User: The target is ribosomal protein uL14 from Petrotoga mobilis: MVQLESKIRVADNSGAKVLRVIKVLGGFHKSKGTVGDTVVCSVREAIPHTDLKKGQVVQAVIVRTKKEIRRKDGTYIRFDDNAAVLIDKNKLPLGTRVFGPVAREVREKGYAKIASLAKEVW
The starting design is a 67-residue minibinder: DSERERIKEIIEKLMEIAESIQNIIIRIMYELQKKGELSEELFEFFISEIKKLKRVKEELERLFESV

Predicted starting complex, target first:
């Protein structure tokens, strides 16, 4: 689960490496986020000489969580890290590549482009 | 009873207001960032306010469950 002040690894080639969560979007009941949820973050670490800077406010979609995800068939899946992909105002990825597996919930929540850039969808 | 239900509706509206204020703060942060006017001090002030509103929502959630 991801919440305010959580650190998340970036799973794309946008230039950011680590994010600090400011808010999980989704209404007043939503304080914790999982795969497919959108978060507002600040960039905690960035690759030097890129368009992204430490402290910059960005939006991202959670693509992996360490916390297990219950699927409709009763099985559970979890990943080795908490990771997200940066998006623009039109909900399209800022980068051109997605690293590592992406939860299928990302596609189900309407982030099909992110899922298409991933080599694996779990 | 109808009074309990009315109290729950009020608590939900207060949570919605706190949520709306957080979103307003984030929008202001974005606009200031675009102008290059979002200093580190101002950024941390906004984060502090977002945290206060998160605590308010949590207290309201507990109250909602107790009614």
């Amino acid at each position: 689960m991801v919440q305010l002040e959580s650190k998340i690894r970036v799973a794309d080639n946008s230039g950011a490496k680590v994010l600090r969560v400011i808010k999980v979007l989704g209404g007043f009941h939503k304080s914790k986020g999982t795969v497919g949820d959108t978060v507002v973050c600040s960039v905690r670490e960035a690759i030097p000489h890129t368009d992204l800077k430490k402290g910059q406010v960005v939006q991202a979609v959670i693509v992996r969580t360490k916390k297990e995800i219950r699927r409709k068939d009763g099985t559970y899946i979890r990943f080795d890290d908490n990771a997200a992909v940066l998006i623009d105002k039109n909900k399209l990825p800022l980068g051109t590549r997605v690293f590592g597996p992406v939860a299928r919930e990302v596609r189900e929540k309407g982030y099909a482009k992110i899922a298409s850039l991933a080599k694996e969808v779990w | 009873d109808s009074e309990r239900e009315r109290i729950k509706e009020i608590i939900e509206k207060l949570m919605e207001i706190a949520e709306s204020i957080q979103n307003i703060i984030i929008r202001i942060m974005y606009e200031l960032q675009k102008k290059g006017e979002l200093s580190e001090e101002l950024f941390e002030f906004f984060i502090s306010e977002i945290k206060k509103l998160k605590r308010v929502k949590e207290e309201l959630e507990r109250l909602f469950e107790s009614v």
How does it sit?

Model: All structures and binding effects here are computed estimates, untested by experiment. Two binder helices lie across the target's strands and loops. On the first, E12, M15 and E16 surround target F28, E19 forms a salt bridge with target K23, and I26, Y30 and Q33 extend along target V40 and V57. On the second, F43 and I47 cover target I22, while E44 and K51 pair with target R20 and E5, respectively.

User: Would the binder mutation K54→E hurt its grip on the target?

Model: No, it is predicted to improve it. Both side chains rest against target L4 from the second helix, so contacts alone don't explain the gain. A negative charge may suit this lysine- and arginine-bearing surface better. This mutant becomes the parent sequence, the best so far and the base for further mutations.

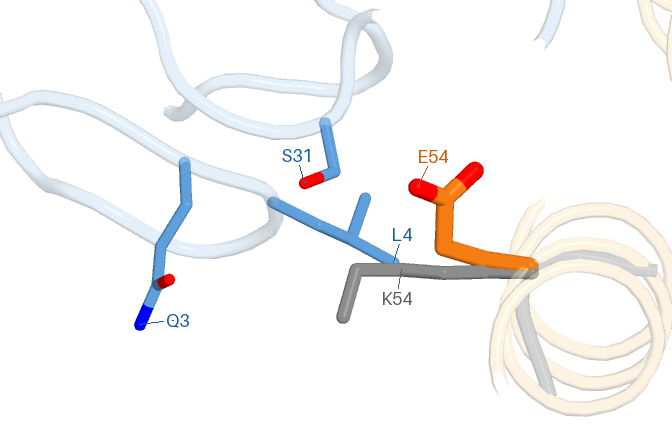
K54→E near target L4, with the old side chain gray, the new one orange and target residues blue. Throughout, dashed lines are the polar contacts of just the one model drawn; some don't hold up in repeat predictions, and the text doesn't count them.

User: Would E54→W make it bind any differently from the parent sequence?

Model: Yes, far more weakly, by prediction. Glutamate touches target L4, but with tryptophan the binder has no reliable modeled placement. The large ring may be hard to accommodate there. E54 stays.

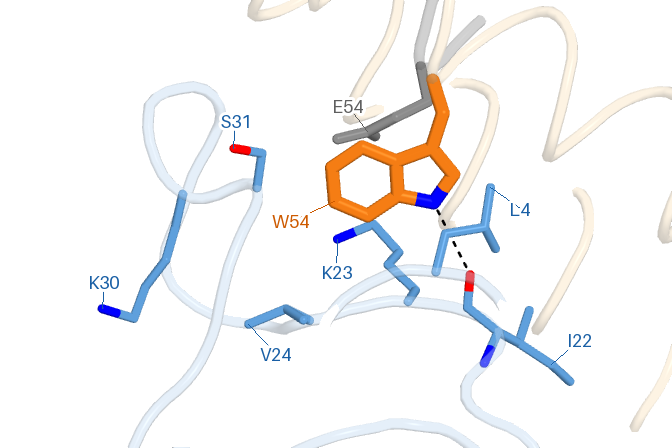
E54→W with target L4, K23 and S31.

User: Is E19→I an upgrade?

Model: No, it's a large predicted downgrade, and the complex becomes uncertain. Binder E19 pairs with target K23 and lies against target G27 and F28. Isoleucine cannot form that salt bridge, a likely reason, so the mutation is dropped.

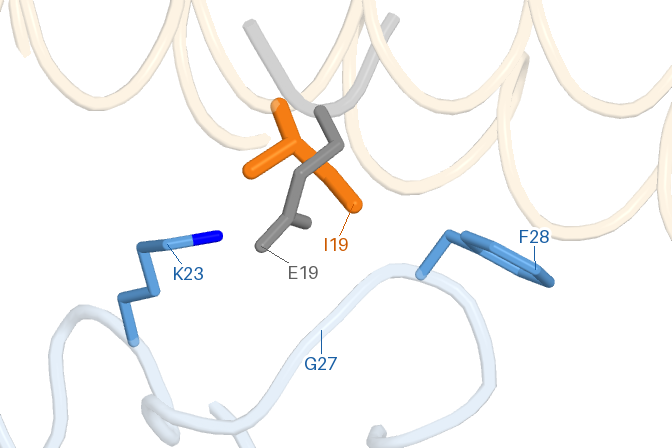
E19→I with target K23, G27 and F28.

User: Would E44→R weaken binding?

Model: No, predicted binding holds about steady. The salt bridge to target R20 disappears, and the new arginine finds no lasting partner, suggesting that this pair contributes little. The parent sequence keeps E44.

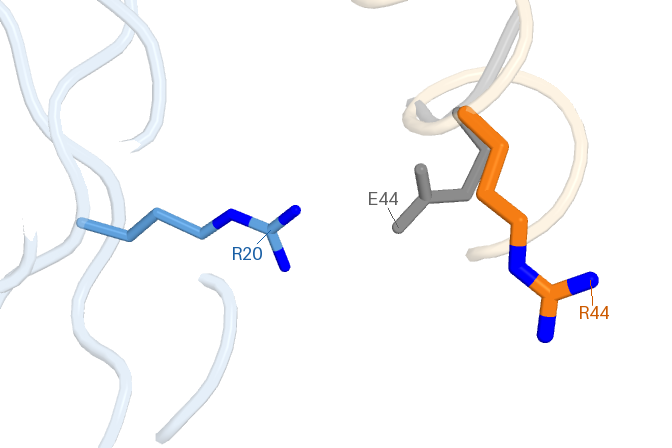
E44→R with target R20.

User: Would Q33→E change how well it binds?

Model: Yes, it is expected to bind more weakly. Binder Q33 touches target Q56 and V57 and hydrogen-bonds to the V57 backbone, while glutamate keeps only Q56. Binder I26 also replaces F43 against target I22. Glutamate lacks the amide's hydrogen-bond donor, which may explain the loss. Q33 stays.

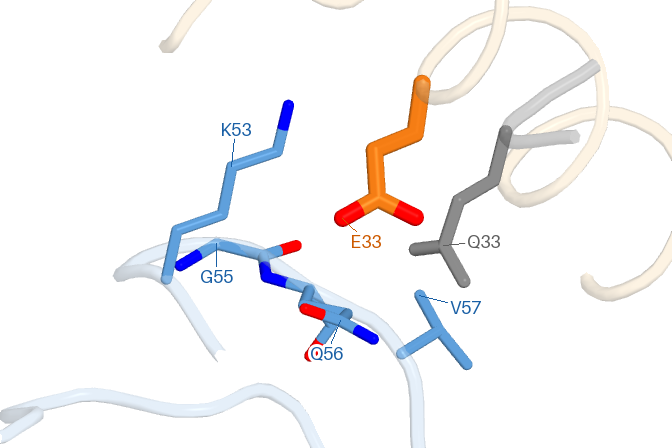
Q33→E with target Q56 and V57.

User: Is E54→I a step up from the parent sequence?

Model: No, it's a large predicted step down, and E54 stays. The contact with target L4 gives way to an uncertain binding arrangement. Since isoleucine and tryptophan both fare badly, size alone is an unlikely explanation. The position seems to prefer a flexible, charged side chain, despite the neighboring leucine.

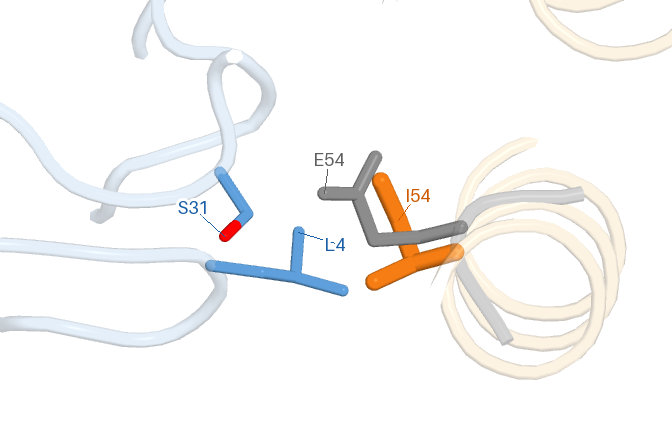
E54→I with target L4 and S31.

User: Would E16→Q loosen its hold?

Model: No, the modeled hold is about the same. Glutamine leans on target F28 as glutamate does, although binder K57 loses touch with that ring. The charge at 16 appears dispensable, but the mutation isn't adopted.

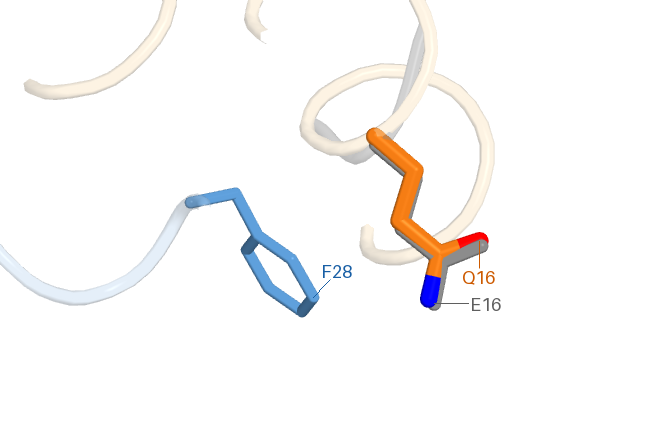
E16→Q with target F28.

User: Would L38→M bind any differently?

Model: No, essentially no differently in the predictions. Binder L38, in the loop between the helices, only grazes target V57, and methionine makes no consistent contact. Binder F43 also slips off target I22. The loop position looks peripheral, and L38 stays.

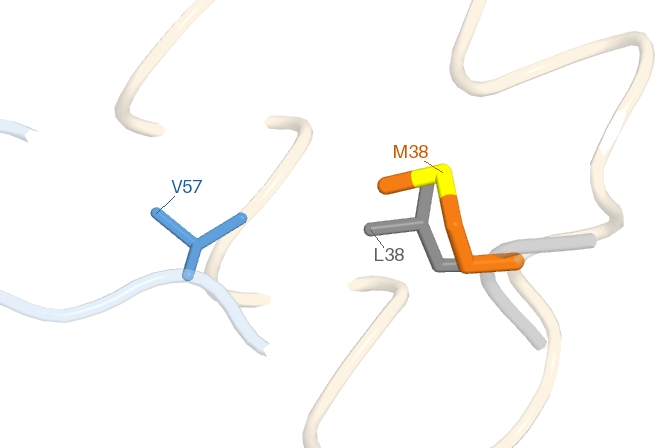
L38→M with target V57.

User: Is E19→D an upgrade?

Model: Yes, it's a predicted upgrade. Aspartate keeps the salt bridge to target K23 and the contacts with target G27 and F28. Binder N23 now hydrogen-bonds to that lysine too, and binder I26 reaches target I22. The shorter acid may position the lysine better for its neighbors. This mutant becomes the parent sequence.

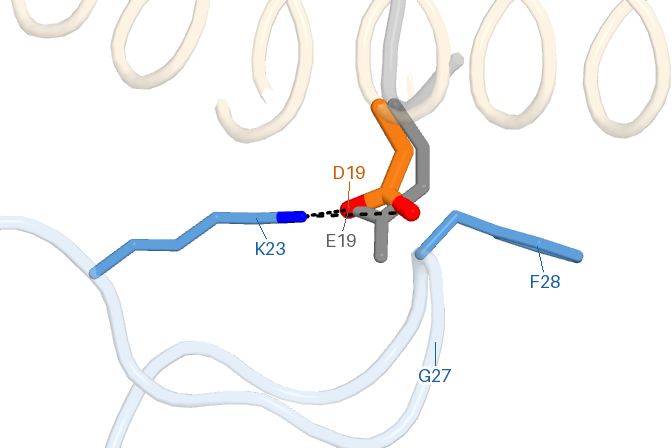
E19→D with target K23, G27 and F28.

User: Would M15→H hurt its grip?

Model: Yes, it is predicted to weaken binding. Histidine still meets target F28, but binder E12, E16 and D19 all lose that ring. Binder E61 picks up target F28 and the H29 backbone, and D19 adds a backbone hydrogen bond with target K23, apparently without compensating. Flexible, nonpolar methionine may seat the ring better, and it stays.

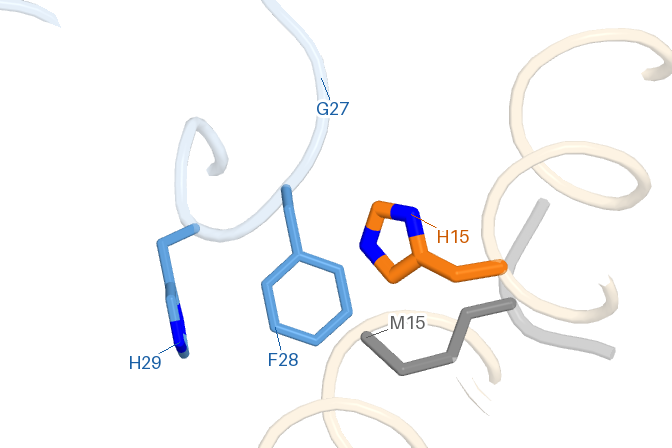
M15→H with target G27, F28 and H29.

User: Would F43→L bind differently from the parent sequence?

Model: Yes, far more strongly, according to the predictions. On the second helix, phenylalanine contacts target I22 and S42, whereas leucine sits against target G55. Binder M29 and I50 now reach target I22 as I26 leaves it, and binder I47 gains target R20. The smaller side chain probably lets its neighbors settle closer. This mutant becomes the parent sequence.

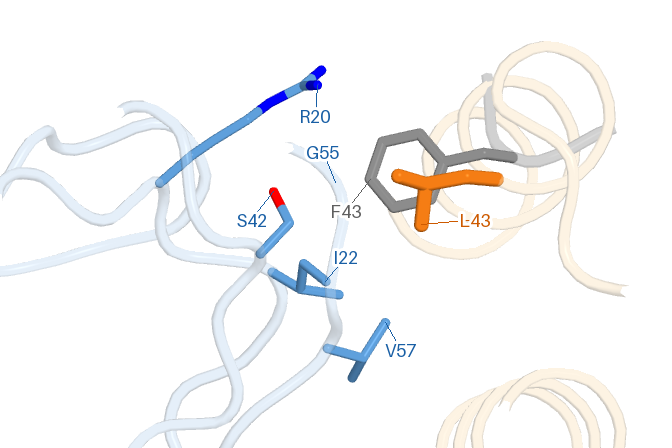
F43→L with target R20, I22, S42 and G55.

User: Is E12→D an improvement?

Model: No, it's a predicted sideways move. Either acid touches target F28, so length seems to matter little here. Binder E61 gains a hydrogen bond to target H29, while binder D19 loses target G27. E12 stays.

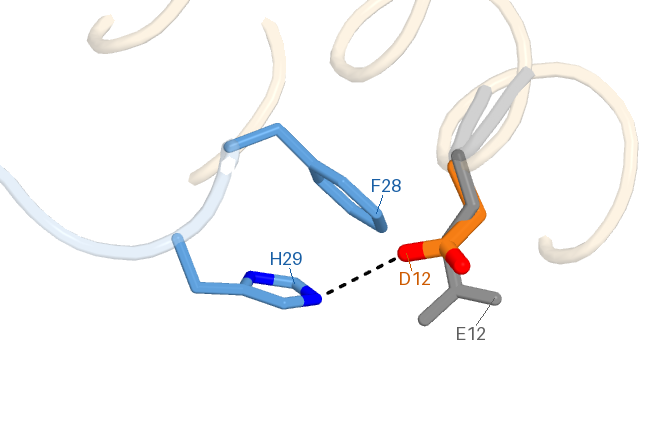
E12→D with target F28 and H29.

User: Would D19→M cost it any grip?

Model: Yes, predicted binding weakens greatly. Methionine keeps target G27 and F28, but target K23 loses both the salt bridge and its hydrogen bond with binder N23. Binder K57 gains a hydrogen bond to the target F28 backbone. Together with the isoleucine mutant, this suggests that position 19 needs its negative charge. D19 stays.

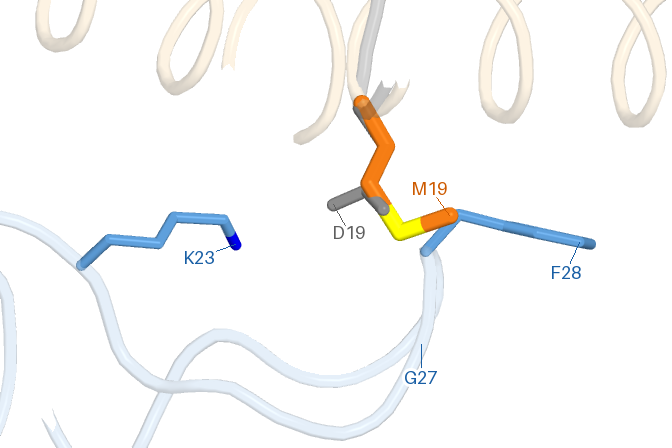
D19→M with target K23, G27 and F28.

User: Would Y30→F make a difference to binding?

Model: No, essentially none is predicted. Tyrosine rests on target V57, and phenylalanine also reaches target V40, V58 and Q59. The hydroxyl seems unnecessary, and a wider footprint need not bring a benefit. Y30 stays.

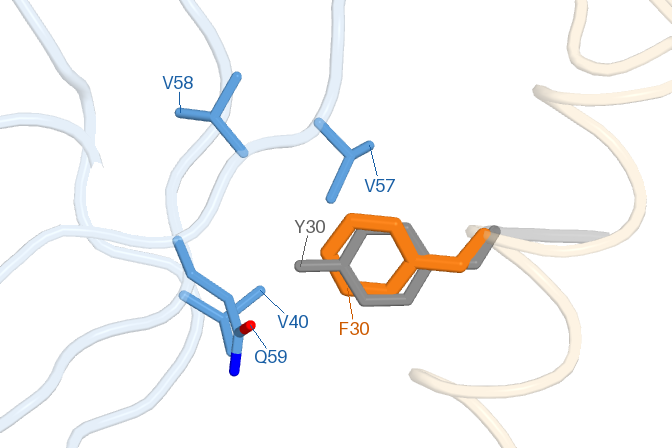
Y30→F with target V40, V57, V58 and Q59.

User: Is N23→Y an upgrade?

Model: No, it's a predicted downgrade. Binder N23 hydrogen-bonds to target K23, whereas tyrosine lies against that lysine and target L25. Binder Q22 takes up a hydrogen bond to the lysine, and binder D19 loses target G27. The bulky ring may disturb this polar cluster, so N23 stays.

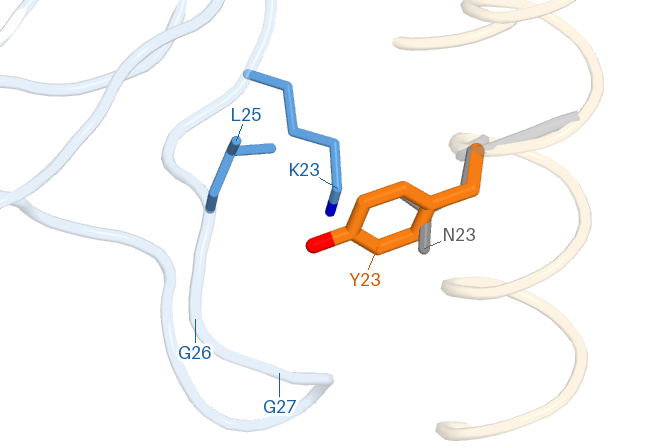
N23→Y with target K23 and L25.

User: Would E61→M hurt binding?

Model: No, it is expected to hold steady. On the second helix, glutamate only brushes target H29, and methionine makes fuller contact. That loop contact seems to add little, and E61 stays.

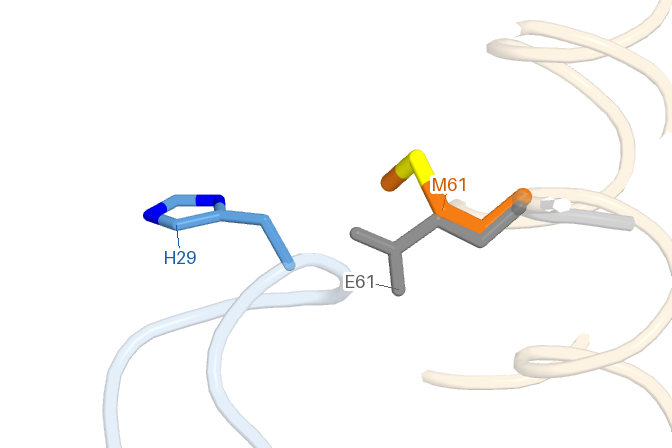
E61→M with target H29.

User: Which design comes out best?

Model: The one carrying K54→E, E19→D and F43→L, with a confidently modeled interface and far better predicted binding than the start: DSERERIKEIIEKLMEIADSIQNIIIRIMYELQKKGELSEELLEFFISEIKKLERVKEELERLFESV

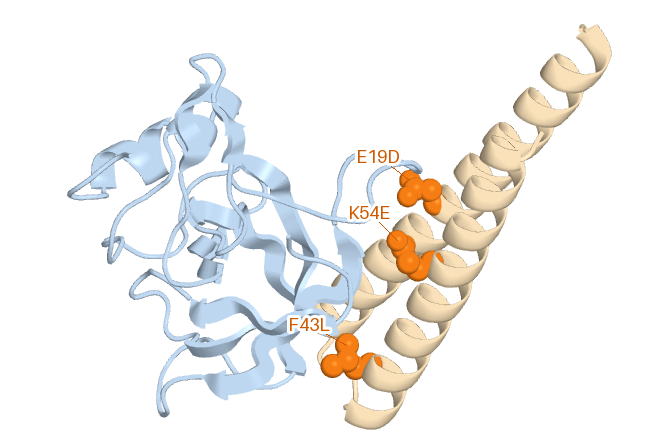
The final complex, with the target pale blue, the binder pale orange and side chains differing from the start as orange spheres.

User: What does this target want from a binder?

Model: The predictions favor an acid at binder position 19, preferably aspartate, holding target K23 with help from a small polar residue, N23. They favor leucine over phenylalanine at 43, with nonpolar M29, I47 and I50 covering target I22. Glutamate suits position 54 beside target L4, methionine suits 15 against target F28, and glutamine at 33 supplies a hydrogen bond to the target V57 backbone. Either aromatic tried serves at 30, and positions 12, 16, 38, 44 and 61 tolerate the substitutions tried.

They disfavor hydrophobic replacements at 19 and 54 most strongly, and also histidine at 15, tyrosine at 23 and glutamate at 33.